The nanobody covered a mostly helical surface of an addiction module component from Chitinophaga. Two helices and the short loop between them offered it small hydrophobic patches, bordered by polar and charged side chains.

Target sequence: MKTEELASKIIVQLKDAKDDGAVEALLDASLKEMEISKISLRQLEERLEEVSPLEVDSVQWMNLRYSRIYLRDQEELQEI

Starting nanobody: EVQLVESGGGLVQAGGSLRLSCVASGIDDGLTLAAWYRQPPGNERDWVATISRNGAVYADSVKGRFTVSRDNAKNTLYLQMNSLEPEDTATYYCWDVDNNIWGQGTLVTVSS

Here is the predicted structure of the unmutated complex.
């Protein structure tokens, strides 16, 4: 799976996730896919940061924001 | 209790078509944010397609051949698979993302 394919999947999923638990479940599944495809957390984070706050509602924005926080926590664990 | 049950798998020749179903029971609004995954024999579980209120997205390997859809009245998720290839052979799983529930899977075998 290529980075753009993964990012497109994740952005659609995150926009409709109902709560932080759903966001975490989506990202945990994606982290496994990223490991197999050798996609870095930084590559995914960069694509998530490209989503304009003008293109999403407040719930969708909070899901995207939480996703970036969650990914950064996972990145710190990998760097240790 | 809430359960997802996949069906519609079977043996089909290359170039053929198959439609998989995933029925959510025990919940009236299941499968609102949902996905199909597949696990080829001896391999990892791979993402196939996701459907949400905002549309559907597909893995590059299945774009143009597979279509995901949802029937709200039947609480059922579908995967229409056309132009099947032997590489599509796998156990197919549905996932209700918001409720974090997986089905038990349905086997699709594509023969050449």
């Amino acid at each position: 799976m290529k980075t753009e394919e993964l990012a497109s999947k994740i952005i659609v999923q995150l926009k409709d996730a109902k709560d932080d638990g759903a966001v975490e479940a989506l990202l945990d599944a994606s982290l496994k896919e990223m490991e197999i495809s050798k996609i870095s957390l930084r590559q995914l984070e960069e694509r998530l940061e490209e989503v304009s706050p003008l293109e999403v509602d407040s719930v969708q924005w909070m899901n995207l924001r939480y996703s970036r926080i969650y990914l950064r926590d996972q990145e710190e664990l990998q760097e240790i | 209790e809430v359960q997802l049950v996949e069906s519609g798998g079977g043996l089909v020749q290359a170039g053929g078509s198959l439609r998989l179903s995933c029925v959510a029971s025990g919940i009236d609004d299941g499968l609102t944010l949902a996905a199909w995954y597949r696990q080829p024999p001896g391999n990892e579980r791979d993402w196939v397609a996701t459907i949400s209120r905002n549309g559907a997205v597909y893995a590059d390997s299945v774009k143009g051949r597979f279509t995901v859809s949802r029937d709200n009245a039947k609480n059922t998720l579908y995967l229409q698979m056309n132009s099947l290839e032997p590489e599509d052979t796998a156990t197919y799983y549905c996932w209700d993302v918001d409720n974090n529930i997986w089905g038990q899977g349905t086997l699709v075998t594509v023969s050449s």

Residues are numbered sequentially along each chain, without an antibody numbering scheme. At the start, the nanobody's CDR2 lay against the target's V12, Q13 and D16, while CDR3 ran from the loop residue K18 to a hydrophobic patch at A25, L26 and A29. Framework residues reached the target's M1, E5, K9, E33 and I36.

All structures and outcomes here were computed, with a structure prediction model rather than an experiment judging each variant. Each round mutated the current lead, the best nanobody up to that point, and compared the variant with it.

## Round 1: V57P

V57, in CDR2, rested against the target's V12. With proline there, the predicted affinity was far higher than that of the starting design, and V57P was carried forward.

P57 kept the V12 contact and also reached the target's K9. Nearby, the nanobody's R53 settled against D16, although S52 and N54 lost their hydrogen bonds to D16, as did N99 to K18. The proline ring may have fitted the helix surface more closely while stiffening CDR2.

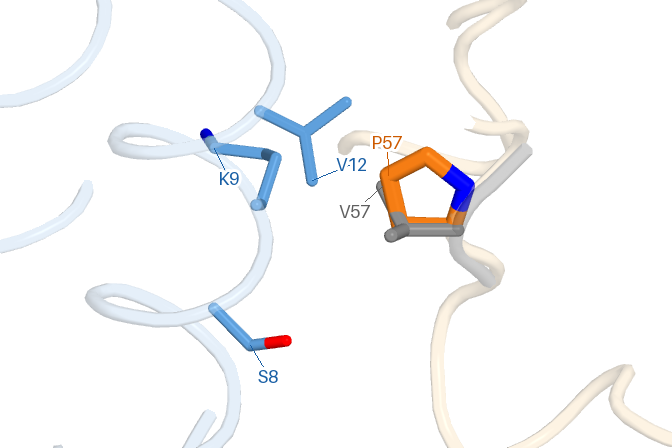
V57P beside the target's S8, K9 and V12, with the old side chain gray, the new one orange and target residues blue. Only one of the repeated predictions is pictured each time, with dashes for its possible hydrogen bonds; the text goes by what most predictions agree on, which may be fewer bonds.

## Round 2: R53S

R53, in CDR2, lay against the target's D16, forming a salt bridge and a backbone hydrogen bond with it. The computed call on R53S was much worse, so arginine stayed.

S53 kept the backbone bond and hydrogen-bonded to D16 itself, but the salt bridge and packing were gone. A small neutral hydroxyl was apparently a poor substitute for a long, positive side chain beside this acid.

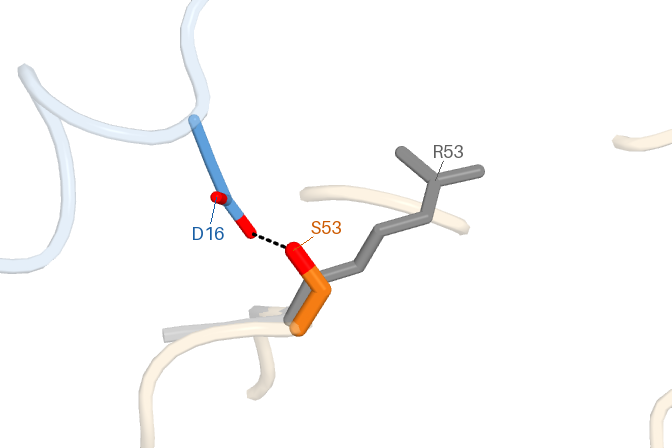
R53S beside the target's D16.

## Round 3: S52D, V97L and D98N

In CDR2, S52 touched the target's D16. In CDR3, V97 touched L26, while D98 lay against K18 and hydrogen-bonded to its backbone. The model's verdict on the triple mutant was strongly detrimental, and it was dropped.

No reliable complex emerged. An aspartate at 52 could have repelled the target's D16, but this round could not separate the three mutations.

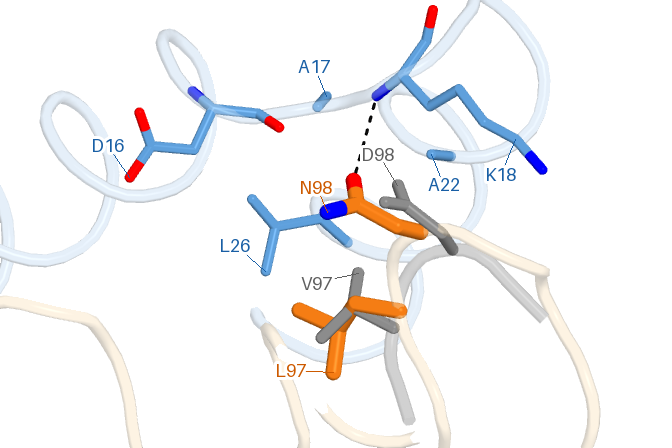
D98N and V97L near the target's D16, A17, K18, A22 and L26.

## Round 4: L33I, T50R and N54V

L33, in CDR1, contacted the target's D16 and A17. In CDR2, T50 packed against Q13 and hydrogen-bonded to it, and N54 hydrogen-bonded to Q60. Predicted binding under these mutations was severely impaired, and the lead stood.

The model could not place the variant with confidence. Arginine may have been too long for the space beside Q13, and valine had no polar group for Q60, though neither could be blamed individually.

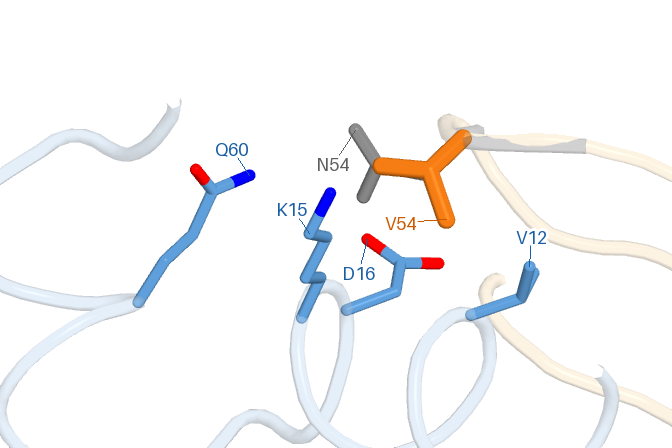
N54V, laid onto the earlier design's pose, near the target's V12, K15, D16 and Q60.

## Round 5: T50I, N54G and P57E

These CDR2 mutations replaced T50, bonded to the target's Q13; N54, bonded to Q60; and P57, seated on K9 and V12. This form was predicted to perform far worse than the current lead and was set aside.

Its position on the target was uncertain. The combination removed hydrogen-bonding groups and probably loosened the loop by adding glycine and removing proline, any of which could have mattered.

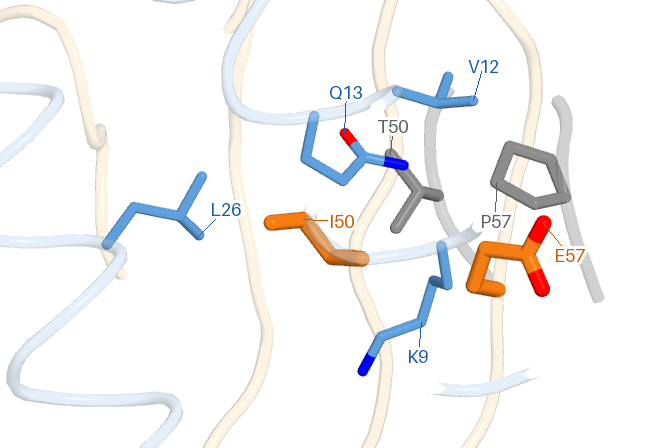
T50I and P57E near the target's K9, V12, Q13 and L26.

## Round 6: G55P, D98F and N100Q

G55, in CDR2, only grazed the target's V12, as N100, in CDR3, did A25. D98 held the backbone of K18. In this mutant, modelled binding was greatly diminished, and nothing was kept.

No dependable binding mode was found. Phenylalanine could not hydrogen-bond to the target's loop, and proline may have strained the CDR2 turn, but their effects were entangled.

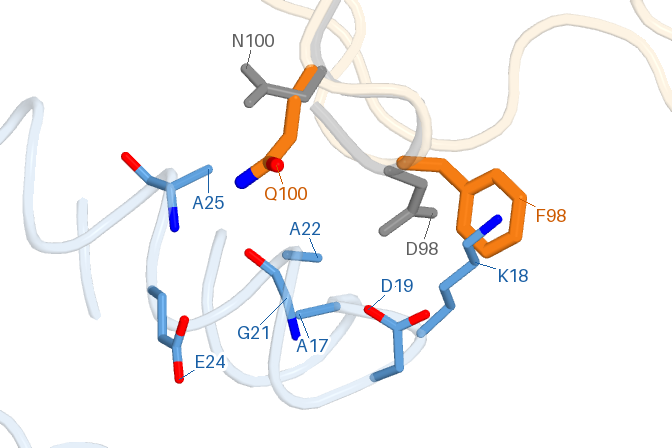
D98F and N100Q, laid onto the earlier design's pose, near the target's A17, K18, A22 and A25.

## Round 7: A56T, V97I and D98N

A56, in CDR2, had no lasting contact with the target. V97 touched the target's L26, and D98 lay against K18, bonded to its backbone. The variant's predicted affinity was higher than the current lead's, and all three mutations were carried forward.

T56 remained without a steady partner, but I97 spanned the target's Q13 and L26. N98 hydrogen-bonded to the backbone of both D16 and K18 and packed against A17 and K18. The nanobody's N54 and N99 also regained their bonds to D16 and K18, respectively.

Isoleucine probably filled more space, and an amide can donate hydrogen bonds to backbone carbonyls, which a charged aspartate cannot. No single mutation could take the credit, but D98N, also present in round 3, was evidently compatible with a good model.

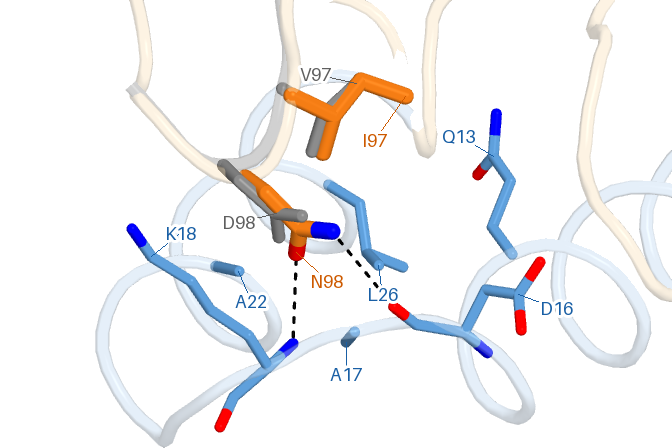
D98N and V97I near the target's Q13, D16, A17, K18, A22 and L26.

## Round 8: N98Y

N98, in CDR3, gripped the backbone of the target's D16 and K18 and lay against A17 and K18. The model called tyrosine here much worse, so asparagine remained.

The variant had no convincing placement. A large aromatic ring probably could not fit where the short amide had met the target's loop.

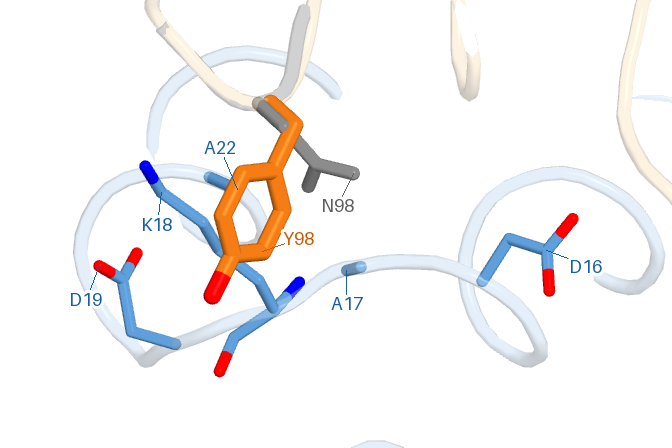
N98Y, laid onto the earlier design's pose, near the target's D16, A17, K18, D19 and A22.

## Round 9: N54T, Y58Q and I97G

In CDR2, N54 touched the target's K15 and hydrogen-bonded to D16, while Y58 brushed E5. In CDR3, I97 contacted Q13 and L26. The computed verdict was detrimental, and the variant was not kept.

T54 hydrogen-bonded to the target's D16 and Q60, Q58 had no stable contact, and G97 only skimmed A22 and L26. New polar links formed elsewhere, including a salt bridge from the nanobody's R53 to the target's D57. However, R53 lost its backbone bond to D16, L33 slipped off D16, and E44 left the target's I36. The added bonds seemingly failed to repay the lost packing, though the mutations were not tested separately.

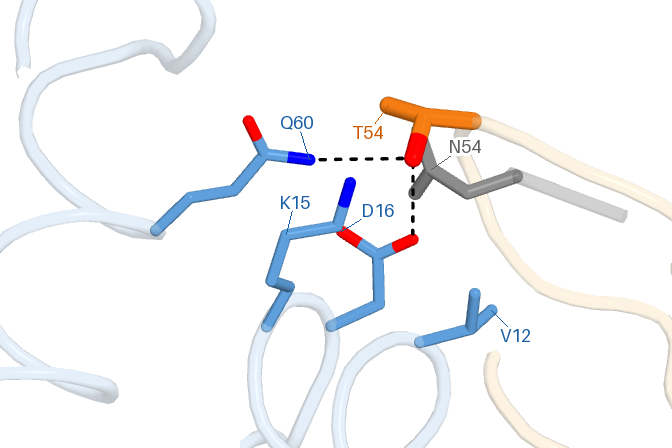
N54T near the target's V12, K15, D16 and Q60.

## Round 10: N98G

This mutation removed the N98 side chain from its seat along the target's D16, A17 and K18. Binding was predicted to be badly impaired, leaving the lead unchanged.

G98 made only glancing contact with the target's A22. The neighbouring N99 lost its bond to K18, while N54 gained one to Q60. With glycine and tyrosine both faring poorly, the site appeared to need a compact side chain able to hydrogen-bond.

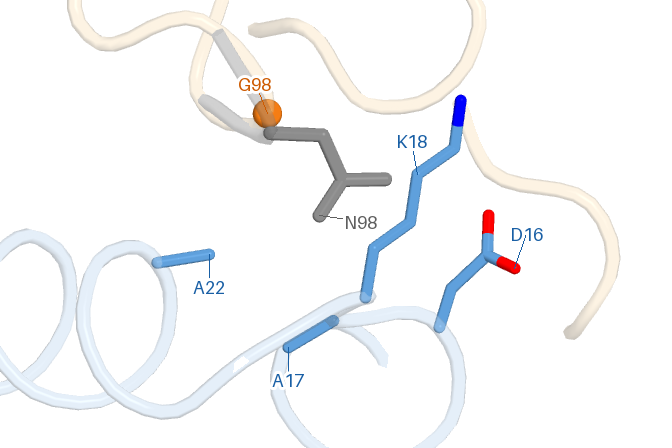
N98G near the target's D16, A17, K18 and A22.

## Round 11: L33S

L33, in CDR1, covered the target's Q13, D16 and A17. The serine form was expected to perform far worse than the current lead, and leucine was retained.

S33 reached only D16, and a bond gained between the nanobody's N54 and the target's Q60 did not rescue it. Serine was probably too small and polar to fill the space at the end of the helix.

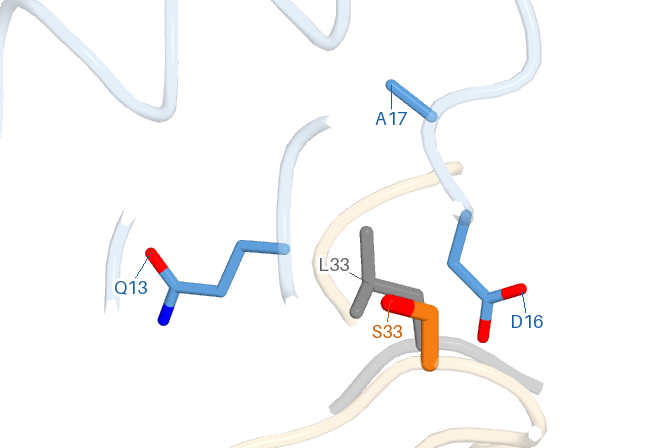
L33S near the target's Q13, D16 and A17.

## Round 12: N54H

N54, in CDR2, lay against the target's K15 and hydrogen-bonded to D16. In the histidine mutant, predicted binding was enhanced, and N54H joined the lead.

H54 packed against both K15 and D16 and hydrogen-bonded to Q60. Bonds to Q60 had also appeared in losing variants, so the advantage more likely came from a ring that offered broader packing while remaining polar.

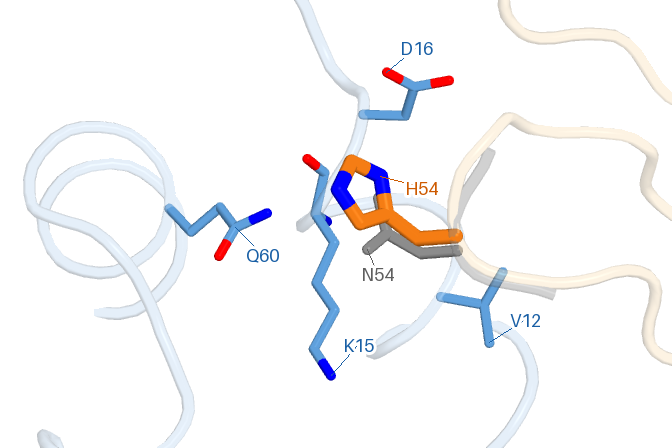
N54H near the target's V12, K15, D16 and Q60.

## Round 13: T50L

T50, in CDR2, both touched and hydrogen-bonded to the target's Q13. With leucine, the modelled affinity was far lower than the current lead's, so threonine stayed.

The model settled on no trustworthy complex. Leucine lacked the hydroxyl and added bulk, as had isoleucine and arginine in earlier combinations, suggesting that Q13 suited a small polar partner.

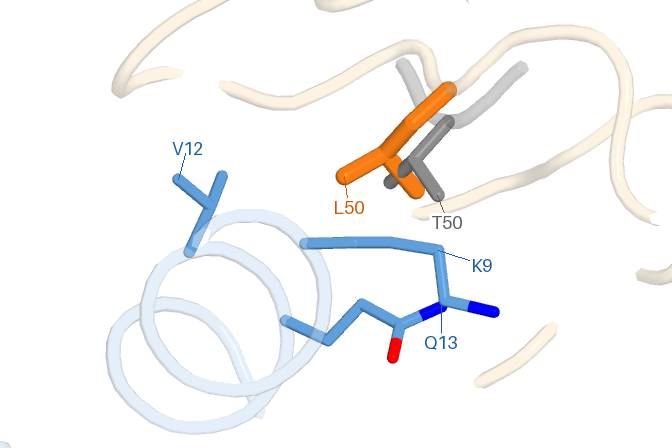
T50L near the target's K9, V12 and Q13.

## Round 14: S52D

S52, in CDR2, sat against the target's D16. The computed call on S52D alone was much worse, and it was rejected.

Again the binding mode was unresolved. Repulsion between neighbouring carboxylates was the likely cause, and this mutation may have been enough to explain round 3.

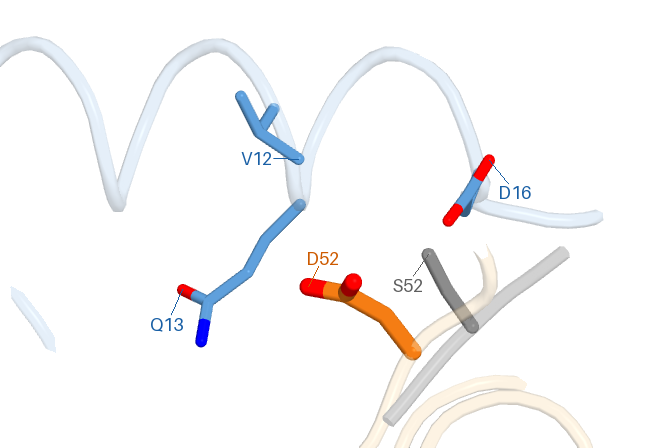
S52D near the target's V12, Q13 and D16.

## Round 15: L33Y

Tyrosine replaced L33, the CDR1 residue resting on the target's Q13, D16 and A17. The predicted effect was strongly detrimental, and the lead held.

The variant could not be positioned reliably. Taken with L33S, this suggested a space of limited size that serine underfilled and tyrosine overcrowded.

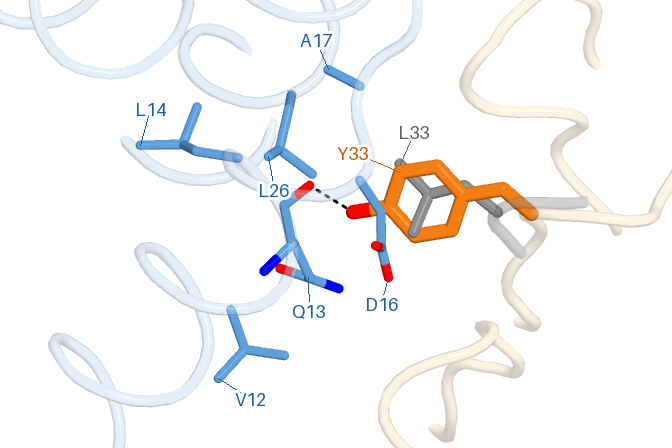
L33Y near the target's V12, Q13, D16, A17 and L26.

## Round 16: T32N, G55S and N98I

T32, in CDR1, and G55, in CDR2, made only faint contact with the target's D16 and V12, respectively. N98 was hydrogen-bonded to the loop at D16 and K18 and also touched A17. Modelled binding was heavily impaired, and the variant was discarded.

No credible complex formed. Losing the amide at 98 fitted the single-mutation results there, although the other two mutations may have contributed.

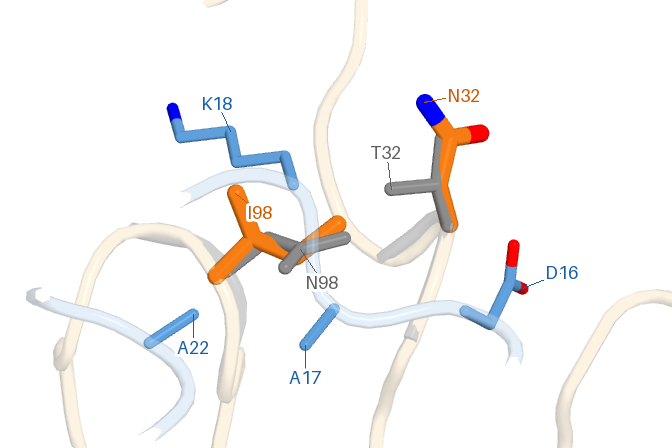
N98I and T32N, laid onto the earlier design's pose, near the target's D16, A17, K18 and A22.

## The final design and what the target favored

The best design was the lead from round 12, carrying N54H, A56T, V57P, V97I and D98N. It ranked far above the start in predicted binding, with a confidently modelled interface.

Final nanobody: EVQLVESGGGLVQAGGSLRLSCVASGIDDGLTLAAWYRQPPGNERDWVATISRHGTPYADSVKGRFTVSRDNAKNTLYLQMNSLEPEDTATYYCWDINNNIWGQGTLVTVSS

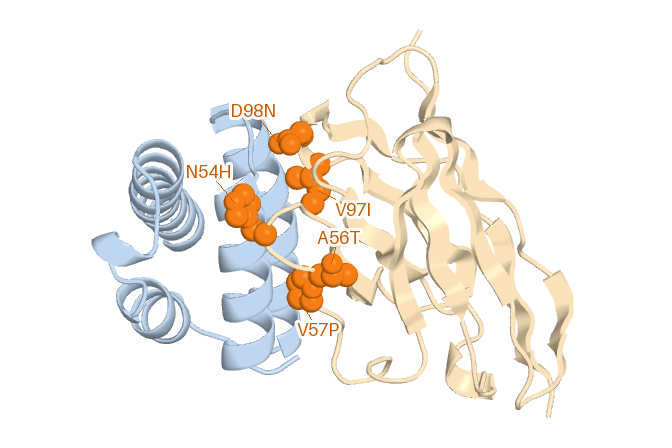
The final complex, with the target pale blue, the nanobody pale orange and the side chains that differ from the start as orange spheres.

The predictions favored a binder built around the target's stretch from V12 to K18. The target's D16 suited a positive R53 and a small, neutral S52, with a polar H54 ring reaching K15 and Q60. Its Q13 suited the hydroxyl of T50, and its loop backbone the compact amide of N98, with N99 bonding to K18 alongside.

Hydrophobic side chains were favored at moderate size: L33 over Q13, D16 and A17, P57 on V12, and I97 between Q13 and L26, though I97 was only tested in combination. The nanobody's W95 on the A25, L26 and A29 patch and its framework residues Y37, E44, W47 and D60 also made contact but were never mutated.

The predictions argued against an acid at 52, losing the arginine at 53, a larger side chain without the hydroxyl at 50, much smaller or larger residues at 33, and glycine or bulky residues at 98.